# Mutating a minibinder against a Stenotrophomonas leucine rich repeat variant

The target is a leucine rich repeat variant protein from Stenotrophomonas, and the sequence used may represent only one domain. The site considered here is a mostly helical surface that mixes charged and hydrophobic side chains.

Target sequence: MSLLPLEVNCRSANTGRLAQEGQRMIASAWEFKRLCENESDTSFALRHADDQTWRDILSTYPELARCVAGNKTIPLAIIEQLAASDDVDVRWKIASKRRLDPALMSRLARDSDASVRHRIACNPKVSREVLELLTGDPDEMVAASAQRRLQQV

Starting binder, 70 residues: MKLTKSQLNIFAAEVVILGFPPSASDDETVDEVSRYFGNPELKEALKKYYREFRAAGGKPSDLEDYVDSQ

Here is the predicted structure of the unmutated complex.
Amino acid sequence: MSLLPLEVNCRSANTGRLAQEGQRMIASAWEFKRLCENESDTSFALRHADDQTWRDILSTYPELARCVAGNKTIPLAIIEQLAASDDVDVRWKIASKRRLDPALMSRLARDSDASVRHRIACNPKVSREVLELLTGDPDEMVAASAQRRLQQV
Amino acid sequence: MKLTKSQLNIFAAEVVILGFPPSASDDETVDEVSRYFGNPELKEALKKYYREFRAAGGKPSDLEDYVDSQ
């Protein structure tokens, strides 16, 4: 007679946390609002939703744009929408994303706000051509960062 | 001089990227971040800002969150 329950218990403990964080879909704008308002829980950053739910969040709760921008799963269409936000902090969060296509990265490298341009200089996917553009940036802090980054490659 | 939000965001990002330990000298931290900066008024404003942050108990790794919360 064998005691298989111990193996089942170990597997459940090891996989349960990741499955919960990675698998639950956000089903409504109100649900996402609740997640963002829970200051002790950062799981909003990993939760998935369909495209319509993301659009509903942004139309119903435009003040949550920063929270949406912090989510790592938002689709390219939502990234493009948030890249055009009037809120610098939203555009700044978008500039840090690894999934920026080259056209969007180039647009953000020409952003009116120096901190957004700086975030592009620090983006791990930034092209050498964009970095070279940023070495001539009118903001001395952006130009210095781009120059440092080119020398480290 | 008066620091802009953009300047503070950039400064905080550079402090975090360069990875200064809590034991690092505050002024030396700012000097290293700003070594390519040409504006001495900017450097001195950043030193004042960083000293106040550190005096309040802020750790270098918290600086981005601190600036974001202001």

All structures and outcomes here come from computation, and none from experiment. Each design is built on the best one so far, called the current lead, and judged against it. Mutations always refer to the binder.

## F37M

Phe37, in binder helix 2, has no assignable contacts because the starting design cannot be placed reliably on the target. The predicted effect of F37M is weaker binding. The variant's placement is also uncertain, so contacts offer no explanation.

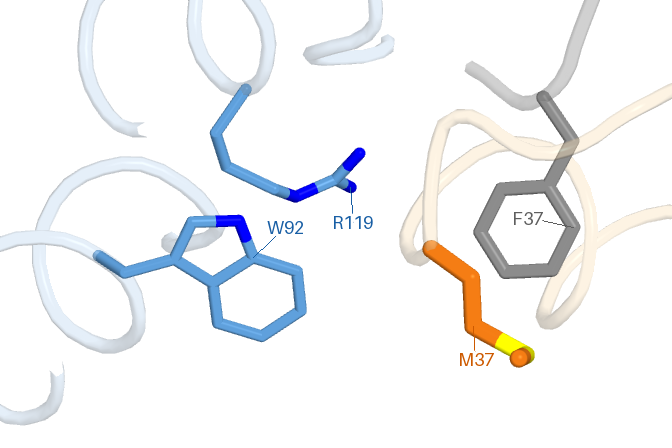
F37M near target Trp92 and Arg119, with the old binder overlaid on the new pose (old side chain gray, new orange, target residues blue). Only one of the repeated predictions is pictured each time, with dashes for its possible hydrogen bonds; some don't hold up in repeat predictions, and the text doesn't count them.

## Y49L

Tyr49, in binder helix 3, likewise has no known partner. The computed effect of Y49L is neutral. Leucine makes no consistent target contact, and the starting design remains the current lead.

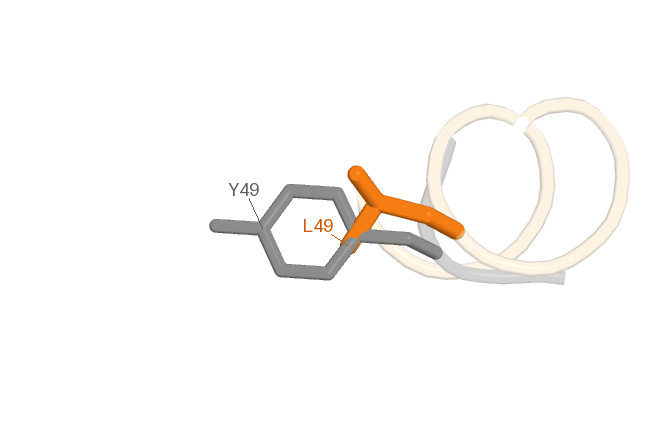
Y49L, with no target residue near enough to draw.

## E14Y

Glu14 lies in binder helix 1, its partners still undefined. The E14Y variant is predicted to be a worse binder than the current lead. It has no dependable pose from which to read a cause.

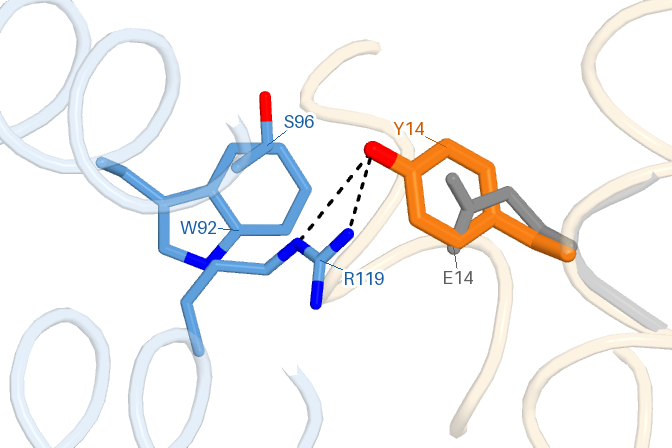
E14Y near target Trp92, Ser96 and Arg119, with the old binder overlaid on the new pose.

## F37W

This design gives the still unplaced Phe37 a larger ring. Binding is predicted to strengthen, and F37W is carried forward. The binder now adopts a defined pose, with Trp37 against target Met141. The broad indole probably suits the flexible, nonpolar methionine side chain.

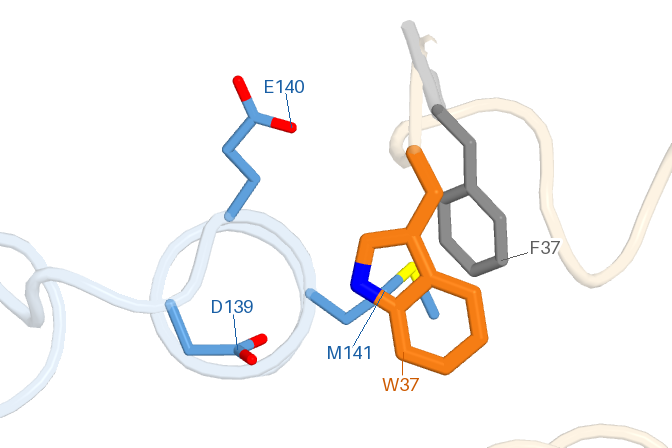
F37W beside target Asp139, Glu140 and Met141, with the old binder overlaid on the new pose.

## W37T

Threonine replaces the Trp37 that rests on target Met141. The computed effect is a reduction in binding. The pose becomes uncertain again, plausibly because a short side chain cannot cover the methionine.

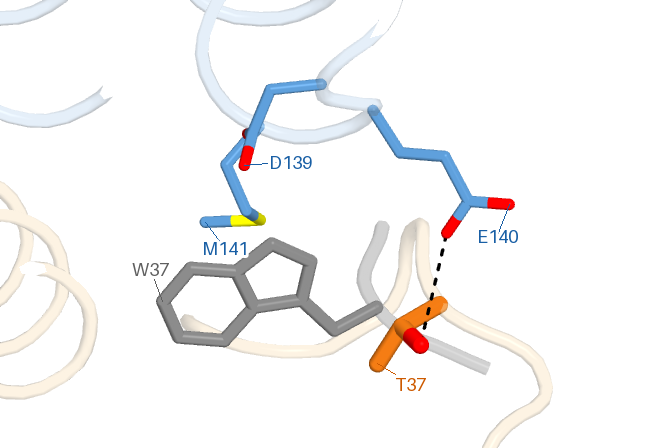
W37T beside target Asp139, Glu140 and Met141.

## E14W

In the current lead, binder Glu14 hydrogen-bonds to target His118 and Ser145, lies against His118 and Met141, and forms a salt bridge with Arg148. The E14W variant is predicted to be a far worse binder. No reliable pose remains. Together with E14Y, this suggests too little room for a large ring.

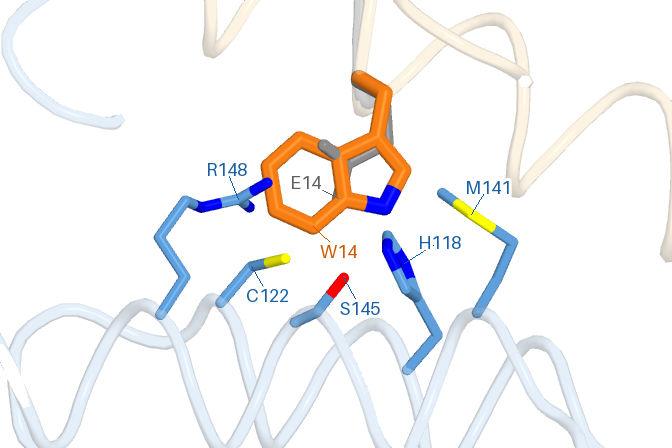
E14W among target His118, Met141, Ser145 and Arg148, with the variant overlaid on the earlier pose.

## N9R

Asn9, in binder helix 1, leans on target Trp92. The predicted effect of N9R is much stronger binding, and it joins the current lead. Arg9 keeps the Trp92 contact, reaches target Ser115 and Asp89, and forms a salt bridge with the latter. Arginine probably fits because its long chain can lie along the ring while its charge meets the acid.

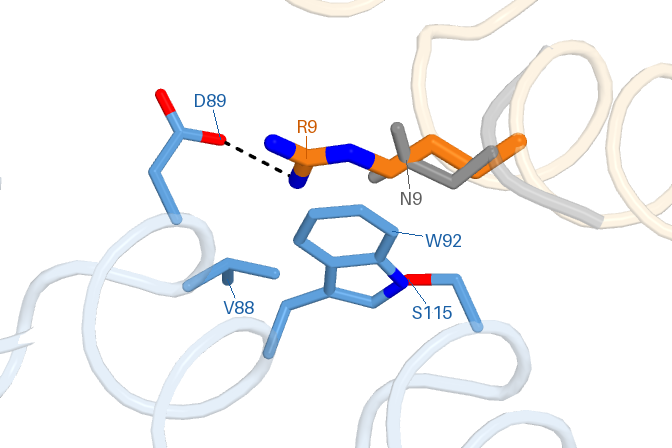
N9R beside target Val88, Asp89, Trp92 and Ser115.

## E14V, I17V and V33L

Binder Glu14 holds its polar links to target His118, Ser145 and Arg148, Ile17 in helix 1 touches target Cys122, and Val33 in helix 2 grazes target Met141. The predicted effect of changing them together is a large reduction in binding. The variant cannot be positioned with confidence, and no single mutation can be blamed.

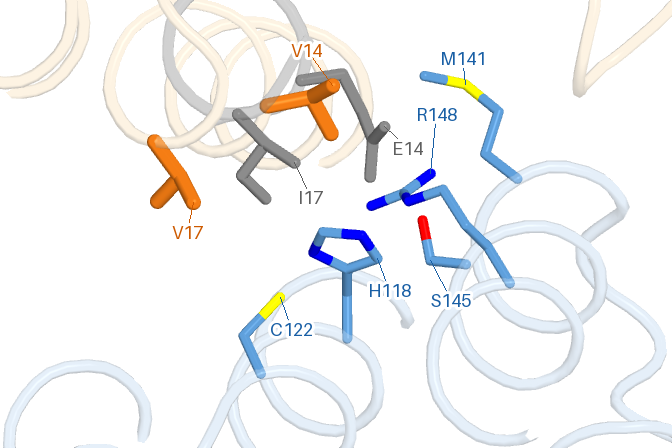
E14V and I17V near target His118, Cys122, Met141, Ser145 and Arg148.

## R35K, D68E and S69Q

Binder Arg35 (helix 2) and Ser69 (helix 4) have no lasting target contacts, while Asp68 (helix 4) forms a salt bridge with target Lys93. This variant is predicted to be a better binder, and all three mutations are kept.

Glu68 trades the salt bridge for packing on target Trp92, while Lys35 and Gln69 stay uninvolved. Target Glu140 gains contact with binder Trp37 and hydrogen bonds to the backbone of Gly38 and Asn39. Binder Lys5 loses its salt bridge and Arg9 its packing with target Asp89, and Glu14 leaves target Met141. The predicted gain may reflect this resettling, but cannot be assigned to one mutation.

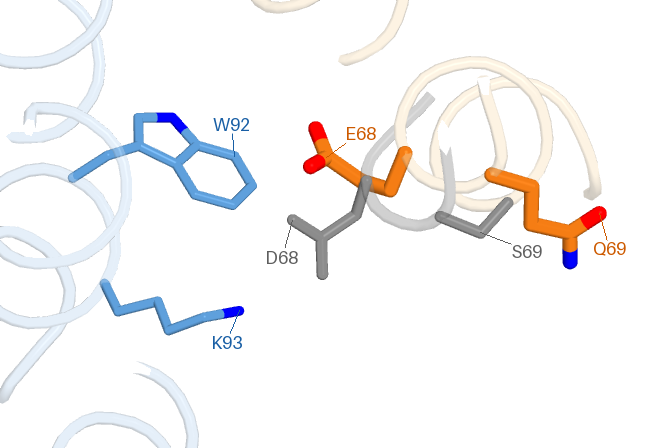
D68E and S69Q near target Trp92 and Lys93.

## S6W, I10R and E14Q

All three positions lie in binder helix 1. Ser6 hydrogen-bonds to target Asp113, Ile10 nestles among target Ala114, Ser115, His118 and Met141, and Glu14 retains its polar links. Binding is expected to become much weaker. The pose is no longer defined. Burying a charge at position 10 is one possible cause, though the mutations are not separated.

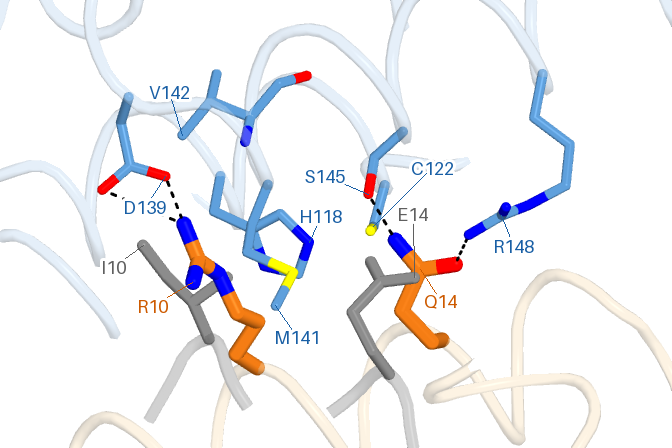
I10R and E14Q near target His118, Met141, Val142, Ser145 and Arg148.

## G38L

Gly38, in a binder loop, hydrogen-bonds through its backbone to target Glu140. The computed effect of G38L is neutral, and it is not kept. The pose shifts, and Leu38 has no stable partner. Binder Trp37 and Asn39 let go of target Glu140, and Leu42 of Met141. Binder Tyr36 picks up both target residues and Glu14 regains Met141, which may balance the losses.

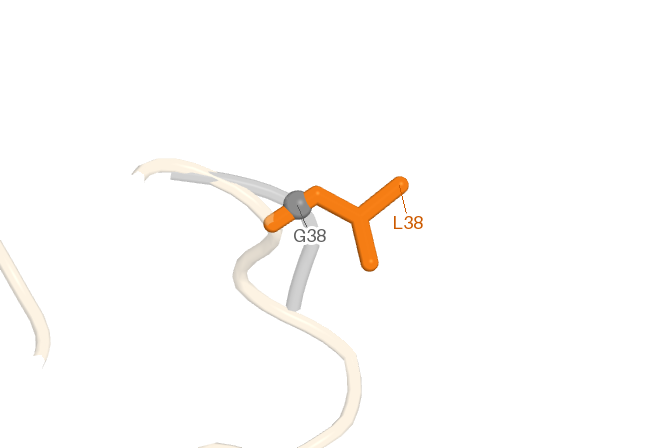
G38L, with the old binder overlaid on the new pose and no target residue near enough to draw.

## E64A

Glu64, in binder helix 4, only brushes target Arg119. The E64A variant is predicted to bind about as well as the current lead, which stays unchanged. Ala64 makes no regular contact, and binder Gln7 gains one with target Met141. The glutamate apparently adds little in this design.

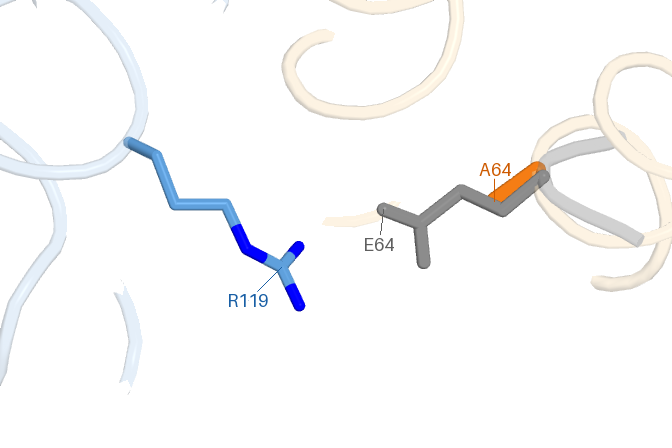
E64A beside target Arg119.

## F11I, E14K and E68Y

Binder Phe11, in helix 1, skims target Met141, Glu14 bonds with target His118, Ser145 and Arg148, and Glu68 rests on target Trp92. The modelled effect of these mutations is much weaker binding.

In a shifted pose, Ile11 still skims Met141 and Lys14 merely lies against His118. Tyr68 spreads over target Arg66, Asp89, Trp92 and Lys93, hydrogen-bonding to the Arg66 backbone. Binder Lys5 and Arg9 gain contacts nearby, but binder residues 37 to 39 release target Glu140. Repulsion between Lys14 and target Arg148 could contribute, although it is not isolated. Added contacts evidently need not mean improvement.

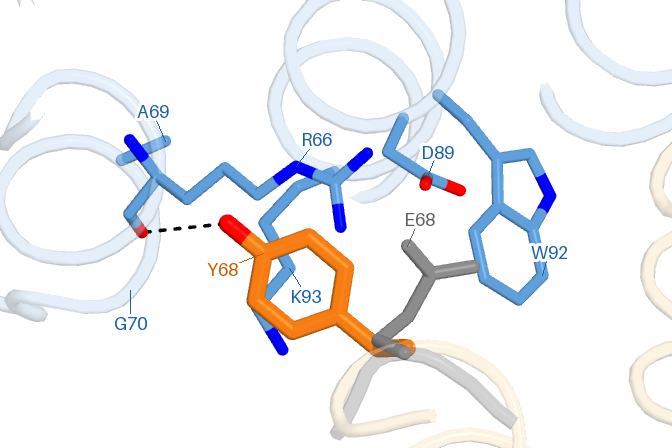
E68Y beside target Arg66, Asp89, Trp92 and Lys93, with the old binder overlaid on the new pose.

## I10N

Binder Ile10 sits among target Ala114, Ser115, His118 and Met141. The predicted effect of I10N is a large reduction in binding, with no trustworthy pose. Asparagine is not far from isoleucine in size, so the likely cost is placing a polar amide where hydrophobic packing is needed.

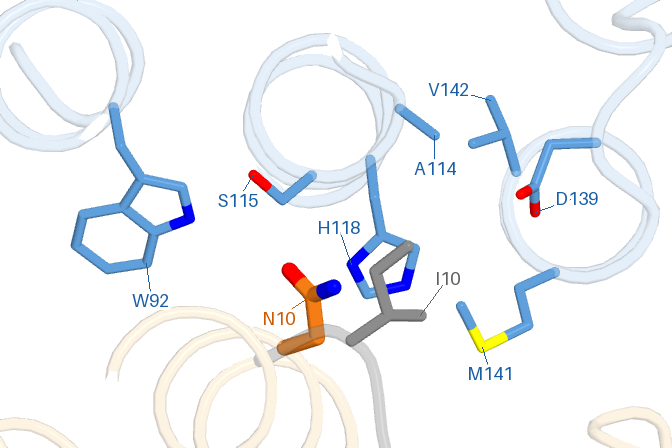
I10N among target Ala114, Ser115, His118 and Met141.

## W37F

This design restores the starting phenylalanine in place of Trp37, which touches target Glu140 and Met141. The variant is predicted to be a worse binder. Phe37 keeps Met141 and adds target Ala144 but loses Glu140, while binder Gln7 gains Met141. The smaller ring seems to cover this patch less effectively.

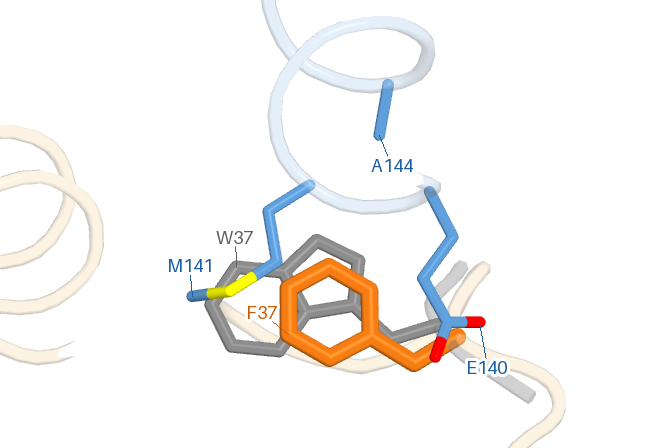
W37F beside target Glu140, Met141 and Ala144.

## E14S

Binder Glu14, with its hydrogen bonds to target His118 and Ser145 and its salt bridge to Arg148, is shortened to serine. Binding is expected to weaken. Ser14 makes only glancing contact with target His118, Met141 and Ser145. Binder residues 37 to 39 leave target Glu140, while Tyr36 settles on target Glu140, Met141 and Ala144. A small polar side chain may offer too little in return for the lost bonds.

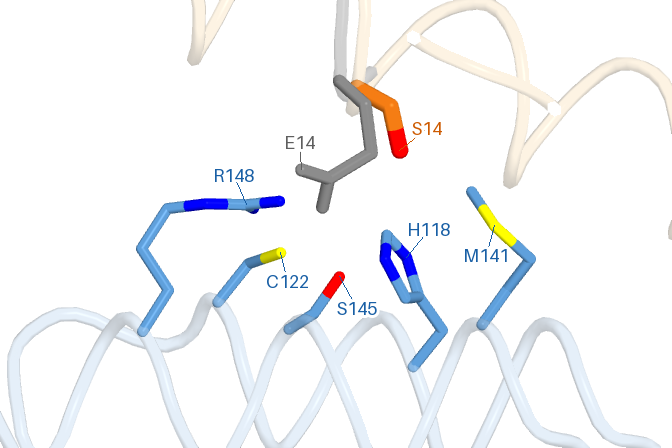
E14S among target His118, Met141, Ser145 and Arg148.

## R9P

Binder Arg9 pairs with target Asp89 and lies along Trp92 and Ser115. The computed effect of R9P is a large reduction in binding. No dependable pose survives. Proline removes both charge and reach, and probably also distorts helix 1.

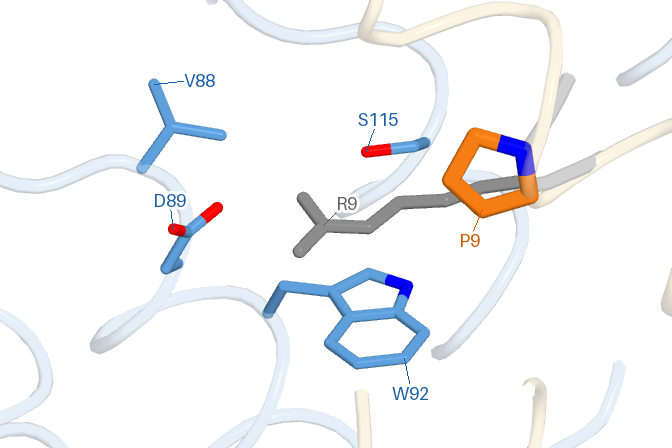
R9P near target Asp89, Trp92 and Ser115, with the variant overlaid on the earlier pose.

## I10Y

Tyrosine replaces binder Ile10 among target Ala114, Ser115, His118 and Met141. This variant is predicted to be a far worse binder, and its placement is unresolved. The ring is probably too bulky. With I10N, this points to a snug site for a medium-sized aliphatic side chain.

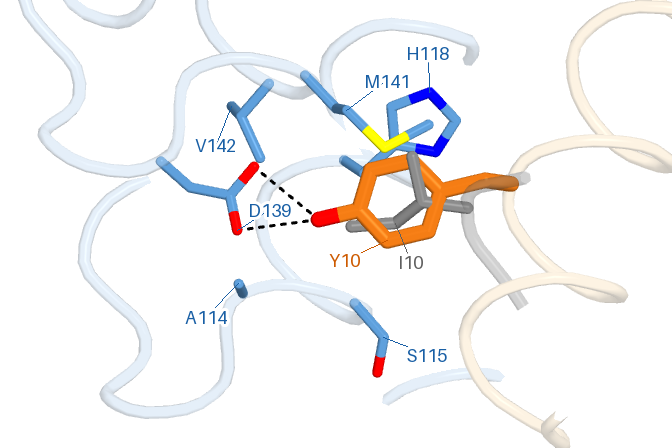
I10Y among target Ala114, Ser115, His118 and Met141.

## E14V

Valine replaces binder Glu14 and its polar links to target His118, Ser145 and Arg148, this time as the only mutation. The predicted effect is stronger binding, and the design becomes the current lead.

Val14 only lightly touches those residues and target Met141. Binder Leu18 now packs against target Cys122 and Ser145 and hydrogen-bonds through its backbone to Arg148, while binder residues 37 to 39 lose their Glu140 contacts. A compact nonpolar side chain may let the end of helix 1 settle closer, a gain not seen with serine. The earlier loss with E14V therefore probably arose from I17V, V33L or the different background.

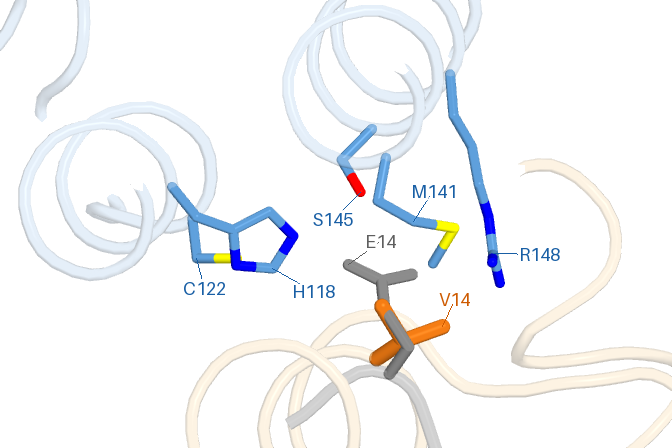
E14V among target His118, Cys122, Met141, Ser145 and Arg148.

## The final design and what the target favors

The best design carries N9R, E14V, R35K, F37W, D68E and S69Q. It has a confidently modelled interface and is predicted to bind far better than the start.

Final sequence: MKLTKSQLRIFAAVVVILGFPPSASDDETVDEVSKYWGNPELKEALKKYYREFRAAGGKPSDLEDYVEQQ

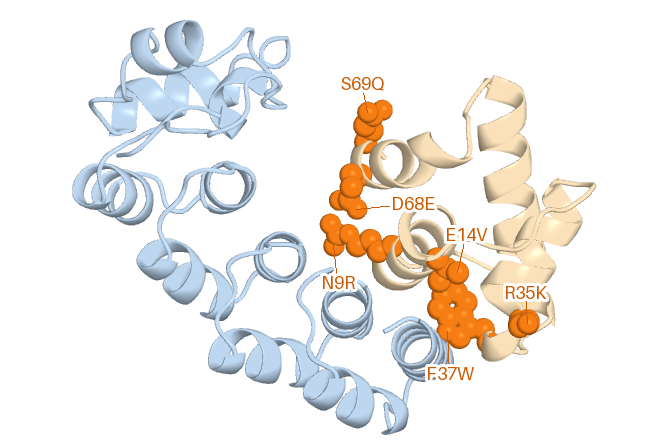
The final complex, with the target pale blue, the binder pale orange and side chains that differ from the start as orange spheres.

The predictions favor an interface built on binder helix 1. Position 9 suits a long cationic side chain that pairs with target Asp89 and lies on Trp92. Position 10 suits isoleucine against target Ala114, Ser115 and His118. At position 14, compact nonpolar valine is preferred even to a salt-bridging glutamate. Binder Ser6 hydrogen-bonds to target Asp113, Ile17 and Leu18 cover target Cys122, Leu18 also reaches Ser145 and Arg149, and the backbone of Leu18 and Gly19 engages target Arg148, though these positions are not tested singly.

In helix 2, the predictions favor tryptophan at position 37, which in the final model lies on target Met141 and hydrogen-bonds to Asp139, with binder Tyr36 alongside. In helix 4, Glu68 touches target Trp92 and Glu64 forms a salt bridge with target Arg119, although alanine at 64 is neutral in an earlier lead.

The predictions disfavor proline at position 9, polar or bulky residues at 10, large rings or serine at 14, and smaller replacements for tryptophan at 37.